The binder covers a patch of helices and loops on the resolvase/invertase-type recombinase catalytic domain-containing protein from Nocardia. Valine, isoleucine, leucine and methionine make much of this surface hydrophobic, while aspartate and arginine side chains on the helices add charge. An 84-residue minibinder lays its beta strands across it.

Target sequence: MTKLLPLAYGYLRMDLVDDGDRAEQQITQAAQHLGFQMAAVFREHSPETIVPTAYLDLVCECCRADAHTVIAAPGHLSGMTVPQTVLLDMLATRARAHVREVTL

Starting binder: GPSIQEIIKVEEDTPKAVRAEGKKIADKTKEKVIKKFGLRVVDAFGNDSAGWWLSELKDEDGRKYVLFFYVDENDVLNIHLFER

The two are predicted to dock like this:
Amino acid sequence: MTKLLPLAYGYLRMDLVDDGDRAEQQITQAAQHLGFQMAAVFREHSPETIVPTAYLDLVCECCRADAHTVIAAPGHLSGMTVPQTVLLDMLATRARAHVREVTL
Amino acid sequence: GPSIQEIIKVEEDTPKAVRAEGKKIADKTKEKVIKKFGLRVVDAFGNDSAGWWLSELKDEDGRKYVLFFYVDENDVLNIHLFER
Repeated sequence: MTKLLPLAYGYLRMDLVDDGDRAEQQITQAAQHLGFQMAAVFREHSPETIVPTAYLDLVCECCRADAHTVIAAPGHLSGMTVPQTVLLDMLATRARAHVREVTL
Repeated sequence: GPSIQEIIKVEEDTPKAVRAEGKKIADKTKEKVIKKFGLRVVDAFGNDSAGWWLSELKDEDGRKYVLFFYVDENDVLNIHLFER
């Protein structure tokens, strides 16, 4: 009998990785090692928008699914127009979720 | 819904604020935007103490917009209205 694992979502800045499929596989494996079921990985292709579109979708999905953990690579929430502190607070406020950074 | 020039005008006309006044200005600006462009609120959330507020809006044709405010590290209110 397999126990149900808590859900996690992934977030990847596609402009910051050489191979998106490999990076997604790596963070999915990291989620499993941390005891999560990786439900989906959001791939950010438009980091230059005011609120990155994939990030907003991620926040809304975490809220909908009652998921409280986001797996991301270091630096993927930095360097965008909206400050990282605001992005993290948005996730915390809307979904009561936090980011766990994992090295690729 | 609003054109690019109308969006730029909204952003330019929003008063600068210190953090304590940001919520008041954001609420007033939101009311003006909704009324001027015939938008309705689909969802809204924010954090007053952290100084950011986001509204998901729709026009009568079902086009989706985001109206987003945040107070930056210099206590300046930033406003962004964009089509999603």

All structures here are computed, and each mutation's effect is inferred from how a model rates the predicted interface, with nothing measured. Each design is built on and compared with the reference, the best binder so far, beginning with the sequence above.

## Design 1: F45E

With F45E, on strand 2, the binder is predicted to bind more weakly. The phenylalanine rests against the target's R94. Glutamate could in principle pair with that arginine, but the binder docks differently and E45 lies against the target's V51.

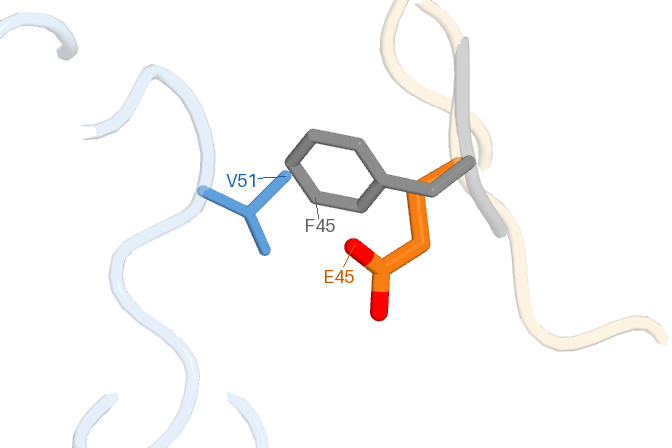
F45E near target V51, with the old binder laid onto the new pose (old side chain gray, new one orange, target residues blue). Dashes in these pictures mark polar contacts in a single prediction; the description keeps to bonds found in a majority of the models.

## Design 2: W52S and F68Y

Combining W52S and F68Y makes binding far less likely, by the model. On strand 3, W52 covers the target's V86, D89, M90 and T93 and hydrogen-bonds to D89. On strand 4, F68 meets target V51, V82 and M90. The variant cannot be placed reliably, and either mutation could be responsible.

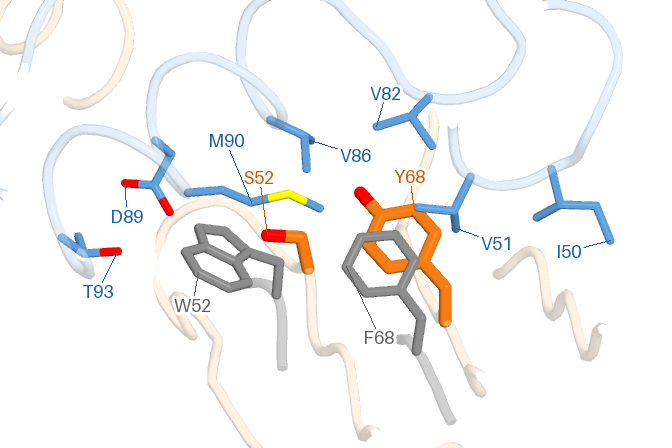
W52S and F68Y among target V51, V82, V86, D89 and M90.

## Design 3: W52K and H80V

W52K with H80V is expected to hurt badly. The pair replaces the broad tryptophan with a flexible, charged chain and shortens the strand 5 residue touching the target's I50. No convincing complex emerges.

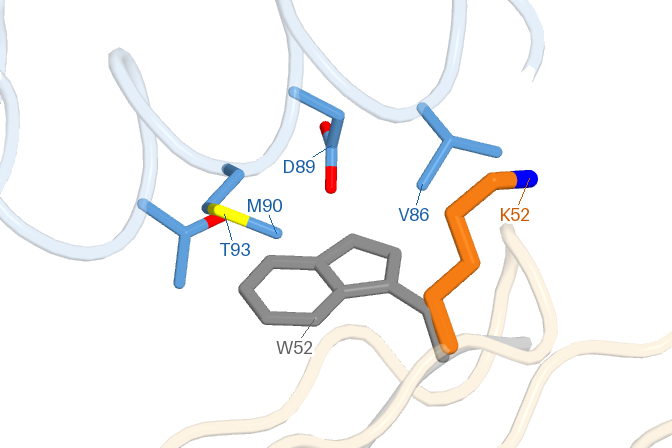
W52K laid onto the earlier pose, facing target V86, D89, M90 and T93.

## Design 4: L54I

L54I, on strand 3, leaves predicted binding about the same, so the reference stays. The side chain trades the target's L56 for M90, and the binder's R84 also loses touch with L56. One hydrophobic contact may roughly replace another.

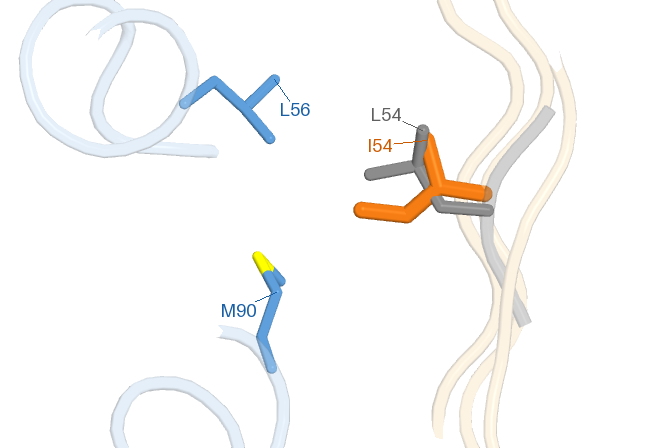
L54I with target L56 and M90.

## Design 5: D43E and W52K

The binder carrying D43E and W52K is predicted to bind far more weakly. In the reference, D43 on strand 2 forms a salt bridge with the target's R94, whereas the variant has no dependable binding position. Glutamate keeps the charge, so suspicion falls on the lost tryptophan, though neither mutation is isolated.

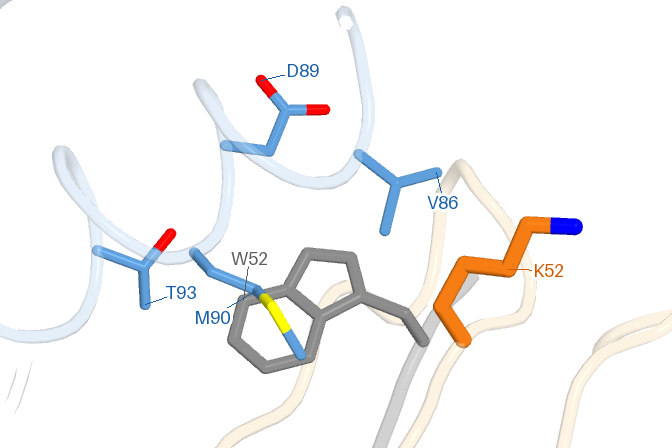
W52K beside target V86, D89, M90 and T93.

## Design 6: N47Y

N47Y is expected to hurt a great deal. The asparagine, on strand 2, sits against the target's D89 and hydrogen-bonds to it. Tyrosine finds no lasting partner and the binder shifts position, perhaps because the ring fits poorly at this polar spot.

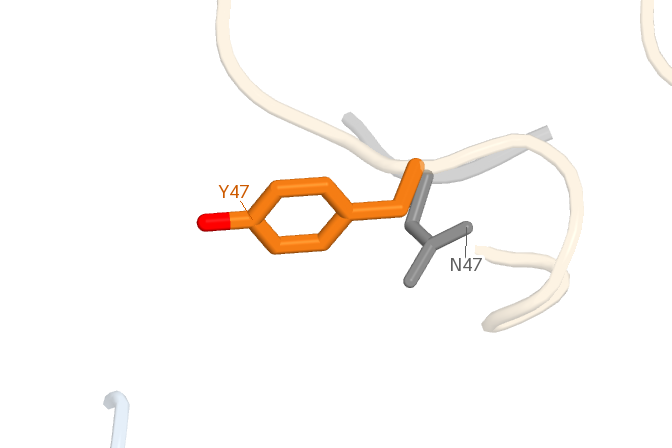
N47Y with the old binder laid onto the new pose and no target residue near enough to draw.

## Design 7: D43P

By the model, D43P makes binding less likely. The salt bridge to the target's R94 disappears, and proline offers no consistent contact in return. Lacking a backbone NH, it may also disturb the strand.

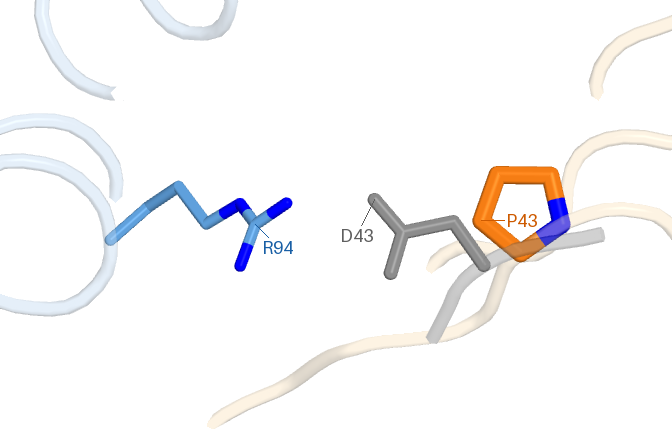
D43P and target R94.

## Design 8: W52M

W52M alone is predicted to weaken binding sharply. The model can no longer settle on a placement for the binder. Methionine is hydrophobic too, which suggests that tryptophan contributes something more: its flat breadth against the target helix, its hydrogen bond to D89, or both.

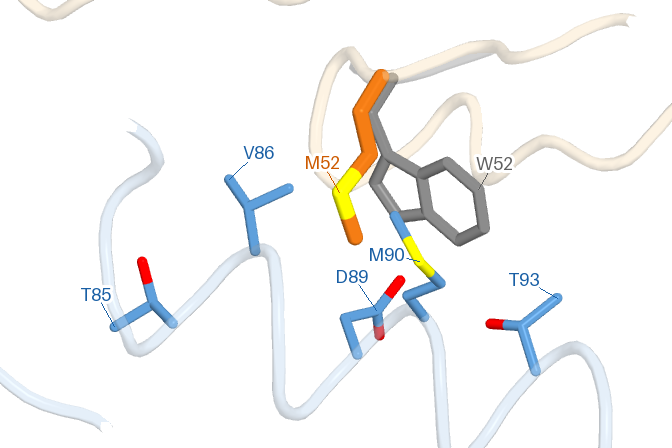
W52M laid onto the earlier pose, near target V86, D89, M90 and T93.

## Design 9: F68S and R84V

F68S plus R84V leaves the design much less likely to bind, by the model. Serine offers little to the target's V51, V82 and M90, which F68 covers. Valine cannot reproduce the salt bridge from the binder's loop residue R84 to target D57. The resulting complex is too uncertain to interpret.

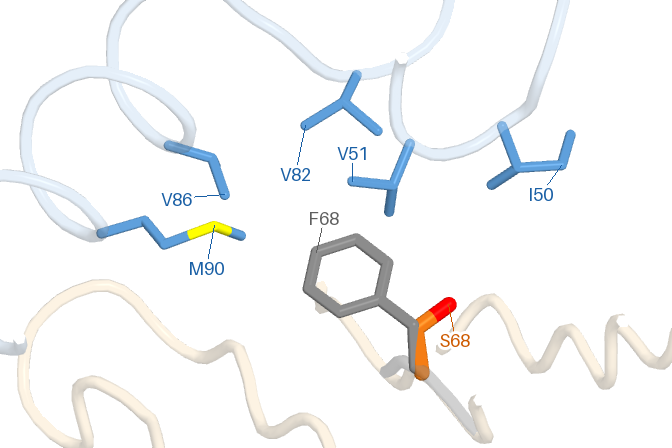
F68S laid onto the earlier pose, near target V51, V82 and M90.

## Design 10: N47R and R84Y

Together, N47R and R84Y are expected to hurt. R47 exchanges a hydrogen bond for a salt bridge with the target's D89. Y84 makes the reverse exchange at target D57 and stays against L56. Both look reasonable, so the contacts do not clearly explain the decline.

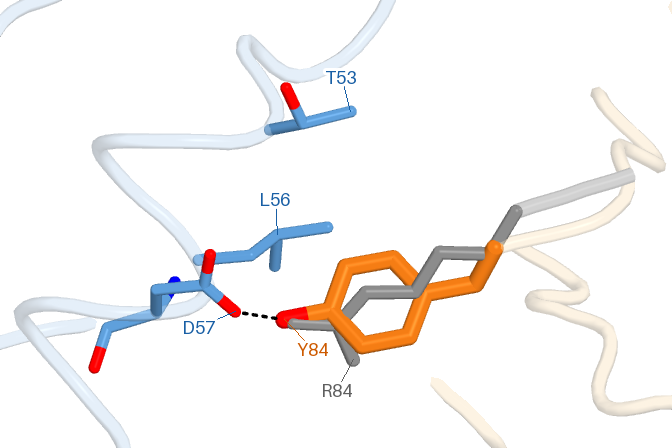
R84Y with target T53, L56 and D57.

## Design 11: F68L

With F68L, the binder is predicted to bind more tightly and becomes the reference. Leucine keeps the target's V51 and V82 but gives up M90, while the binder's Y70 gains target V86. A smaller hydrophobic side chain may let its neighbours settle closer.

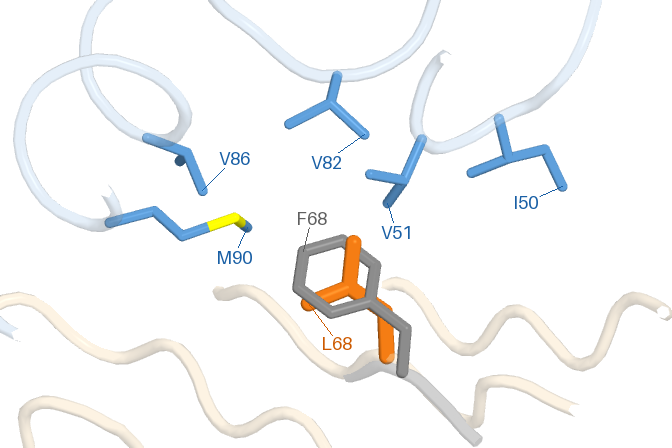
F68L among target V51, V82, V86 and M90.

## Design 12: E56Q

Adding E56Q on strand 3 is expected to help, and it is carried forward with F68L. Glutamate only grazes the target's C60, whereas glutamine lies against target L56. The binder's L54 gains contact with L56 as R84 loses it, and L68 reaches target M90. A neutral side chain plausibly suits this hydrophobic stretch, which also adjoins the target's acidic D57.

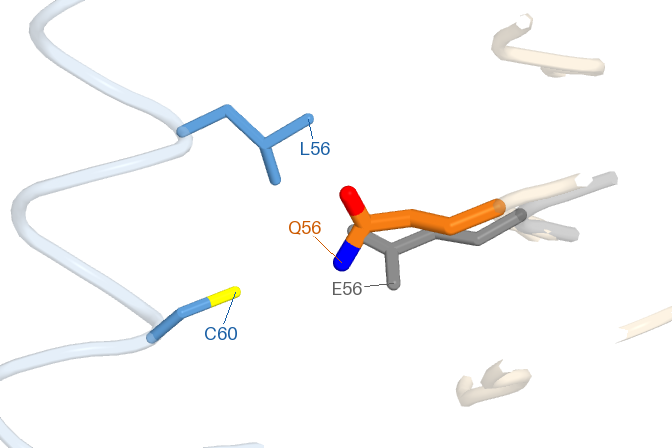
E56Q beside target L56 and C60.

## Design 13: F45Q

F45Q lowers the modelled likelihood of binding. Where the ring leans on the target's R94, glutamine merely brushes R94 and M90. The binder's Q56 and L68 lose target L56 and M90, respectively, and a new hydrogen bond from N47 to target T93 apparently cannot compensate.

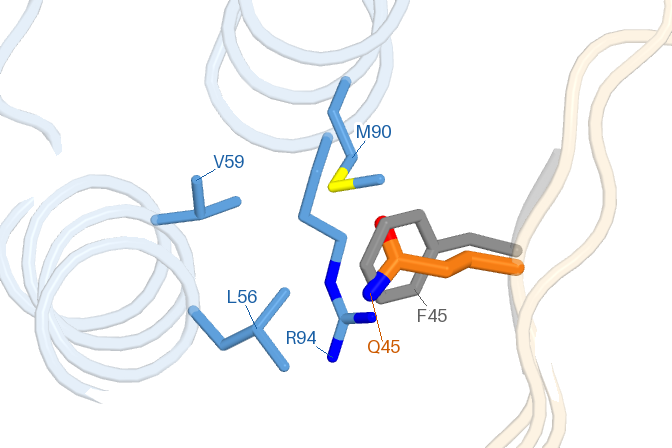
F45Q near target L56, V59, M90 and R94.

## Design 14: N47D and F82K

The pairing of N47D and F82K is predicted to bind more weakly. D47 puts a negative charge beside the target's D89, where there was a hydrogen bond. On strand 5, K82 touches target T49 instead of I50 and V51, and the binder's L68 loses M90. Repulsion and poorer hydrophobic coverage could both contribute.

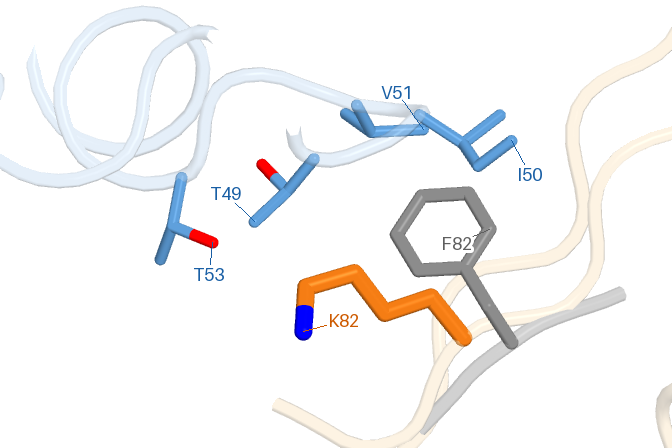
F82K with target T49, I50, V51 and T53.

## Design 15: H80I and F82Q

H80I with F82Q is predicted to tighten binding, and both join the reference. Isoleucine keeps the contact with the target's I50. Glutamine stays against target V51 and adds hydrogen bonds to the backbone of I50 and V51, which phenylalanine's ring cannot make. The binder's Q5 and R84 also pick up target I50 and T53, respectively. The backbone bonds are an appealing explanation, but the credit belongs to the pair.

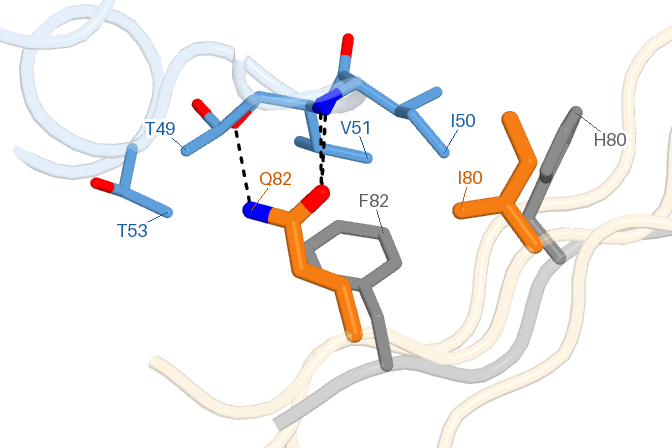
H80I and F82Q alongside target T49, I50, V51 and T53.

## Design 16: Q5L and W52Q

Introducing Q5L and W52Q is expected to hurt. On strand 1, leucine only skims the target's I50. Q52 still touches target V86 and D89, but loses M90, T93 and the hydrogen bond. The binder's F45 takes up M90 and T93, while Q56 and Y70 shed contacts. The missing tryptophan is a likely cause, though Q5L may contribute.

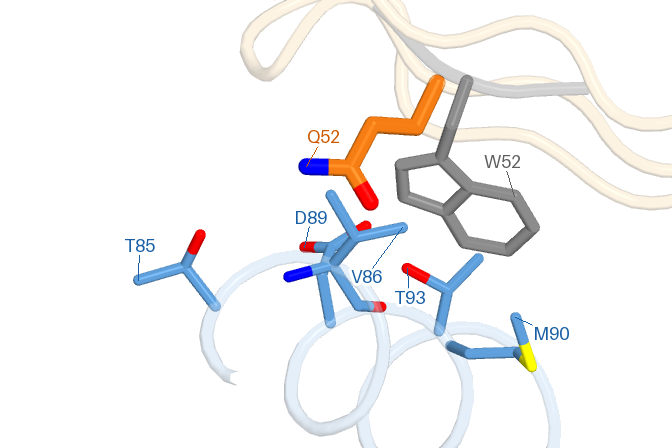
W52Q facing target V86, D89, M90 and T93.

## Design 17: F45Y and A50T

F45Y with A50T makes little difference to predicted binding, and neither is kept. Tyrosine retains the target's R94 and adds M90, while the loop residue T50 turns a glancing contact with target D89 into a hydrogen bond. The binder's I80 gains target V51, but Q56 loses target L56, which may offset the additions.

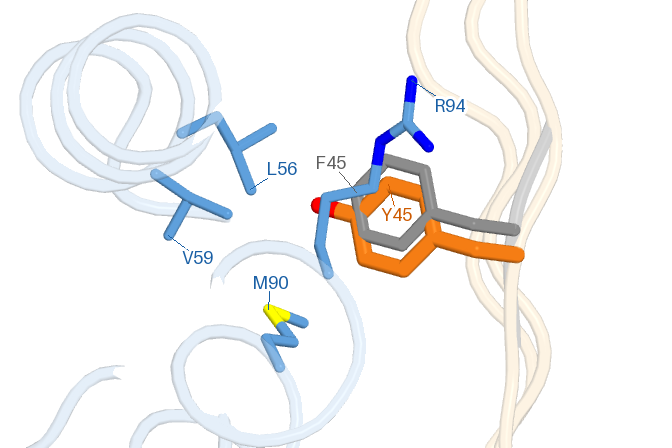
F45Y near target L56, V59, M90 and R94.

## Design 18: K64E

K64E is expected to be roughly neutral, leaving the reference in place. Neither side chain at this strand 4 position engages the target consistently, which probably explains why reversing the charge matters so little.

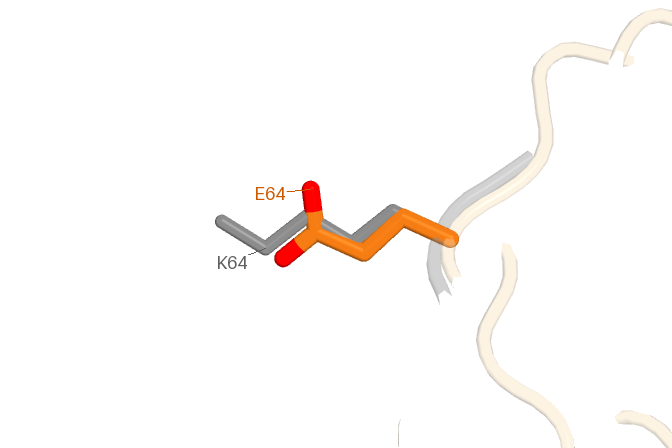
K64E, with no target residue close enough to show.

## What the predictions favor

The best binder is design 15, carrying E56Q, F68L, H80I and F82Q. It is predicted to bind far more tightly than the start, with a confidently modelled interface.

Final binder: GPSIQEIIKVEEDTPKAVRAEGKKIADKTKEKVIKKFGLRVVDAFGNDSAGWWLSQLKDEDGRKYVLLFYVDENDVLNIILQER

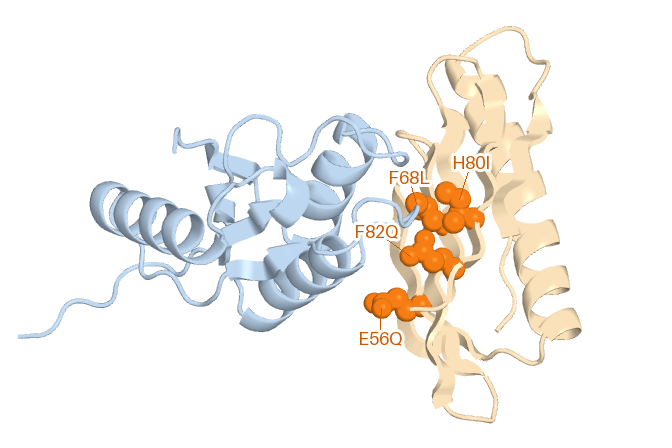
The final complex, with the target pale blue, the binder pale orange and side chains changed from the start as orange spheres.

The predictions favor tryptophan at binder position 52, spread over the target's V86, M90 and T93 and hydrogen-bonded to D89. Nearby, they favor asparagine at 47 for D89, and an acid at 43 with an aromatic ring at 45 for the target's R94.

Across the target's hydrophobic V51, L56, V82 and M90, the preferred binder has leucine or isoleucine at 54, neutral glutamine at 56 and leucine at 68. Its V66 and Y70 also cover this surface, though neither is varied. For the target's I50 and V51 loop, the favored pair is a hydrophobic isoleucine at 80 and a glutamine at 82 that bonds to the backbone, while binder R84 keeps its salt bridge to target D57.

The predictions argue most consistently against replacing the binder's W52. They also disfavor glutamate or glutamine at 45, proline at 43 and tyrosine at 47. On the less certain evidence of paired mutations, they discourage a charge at 47, serine or tyrosine at 68, lysine at 82 and giving up the arginine at 84.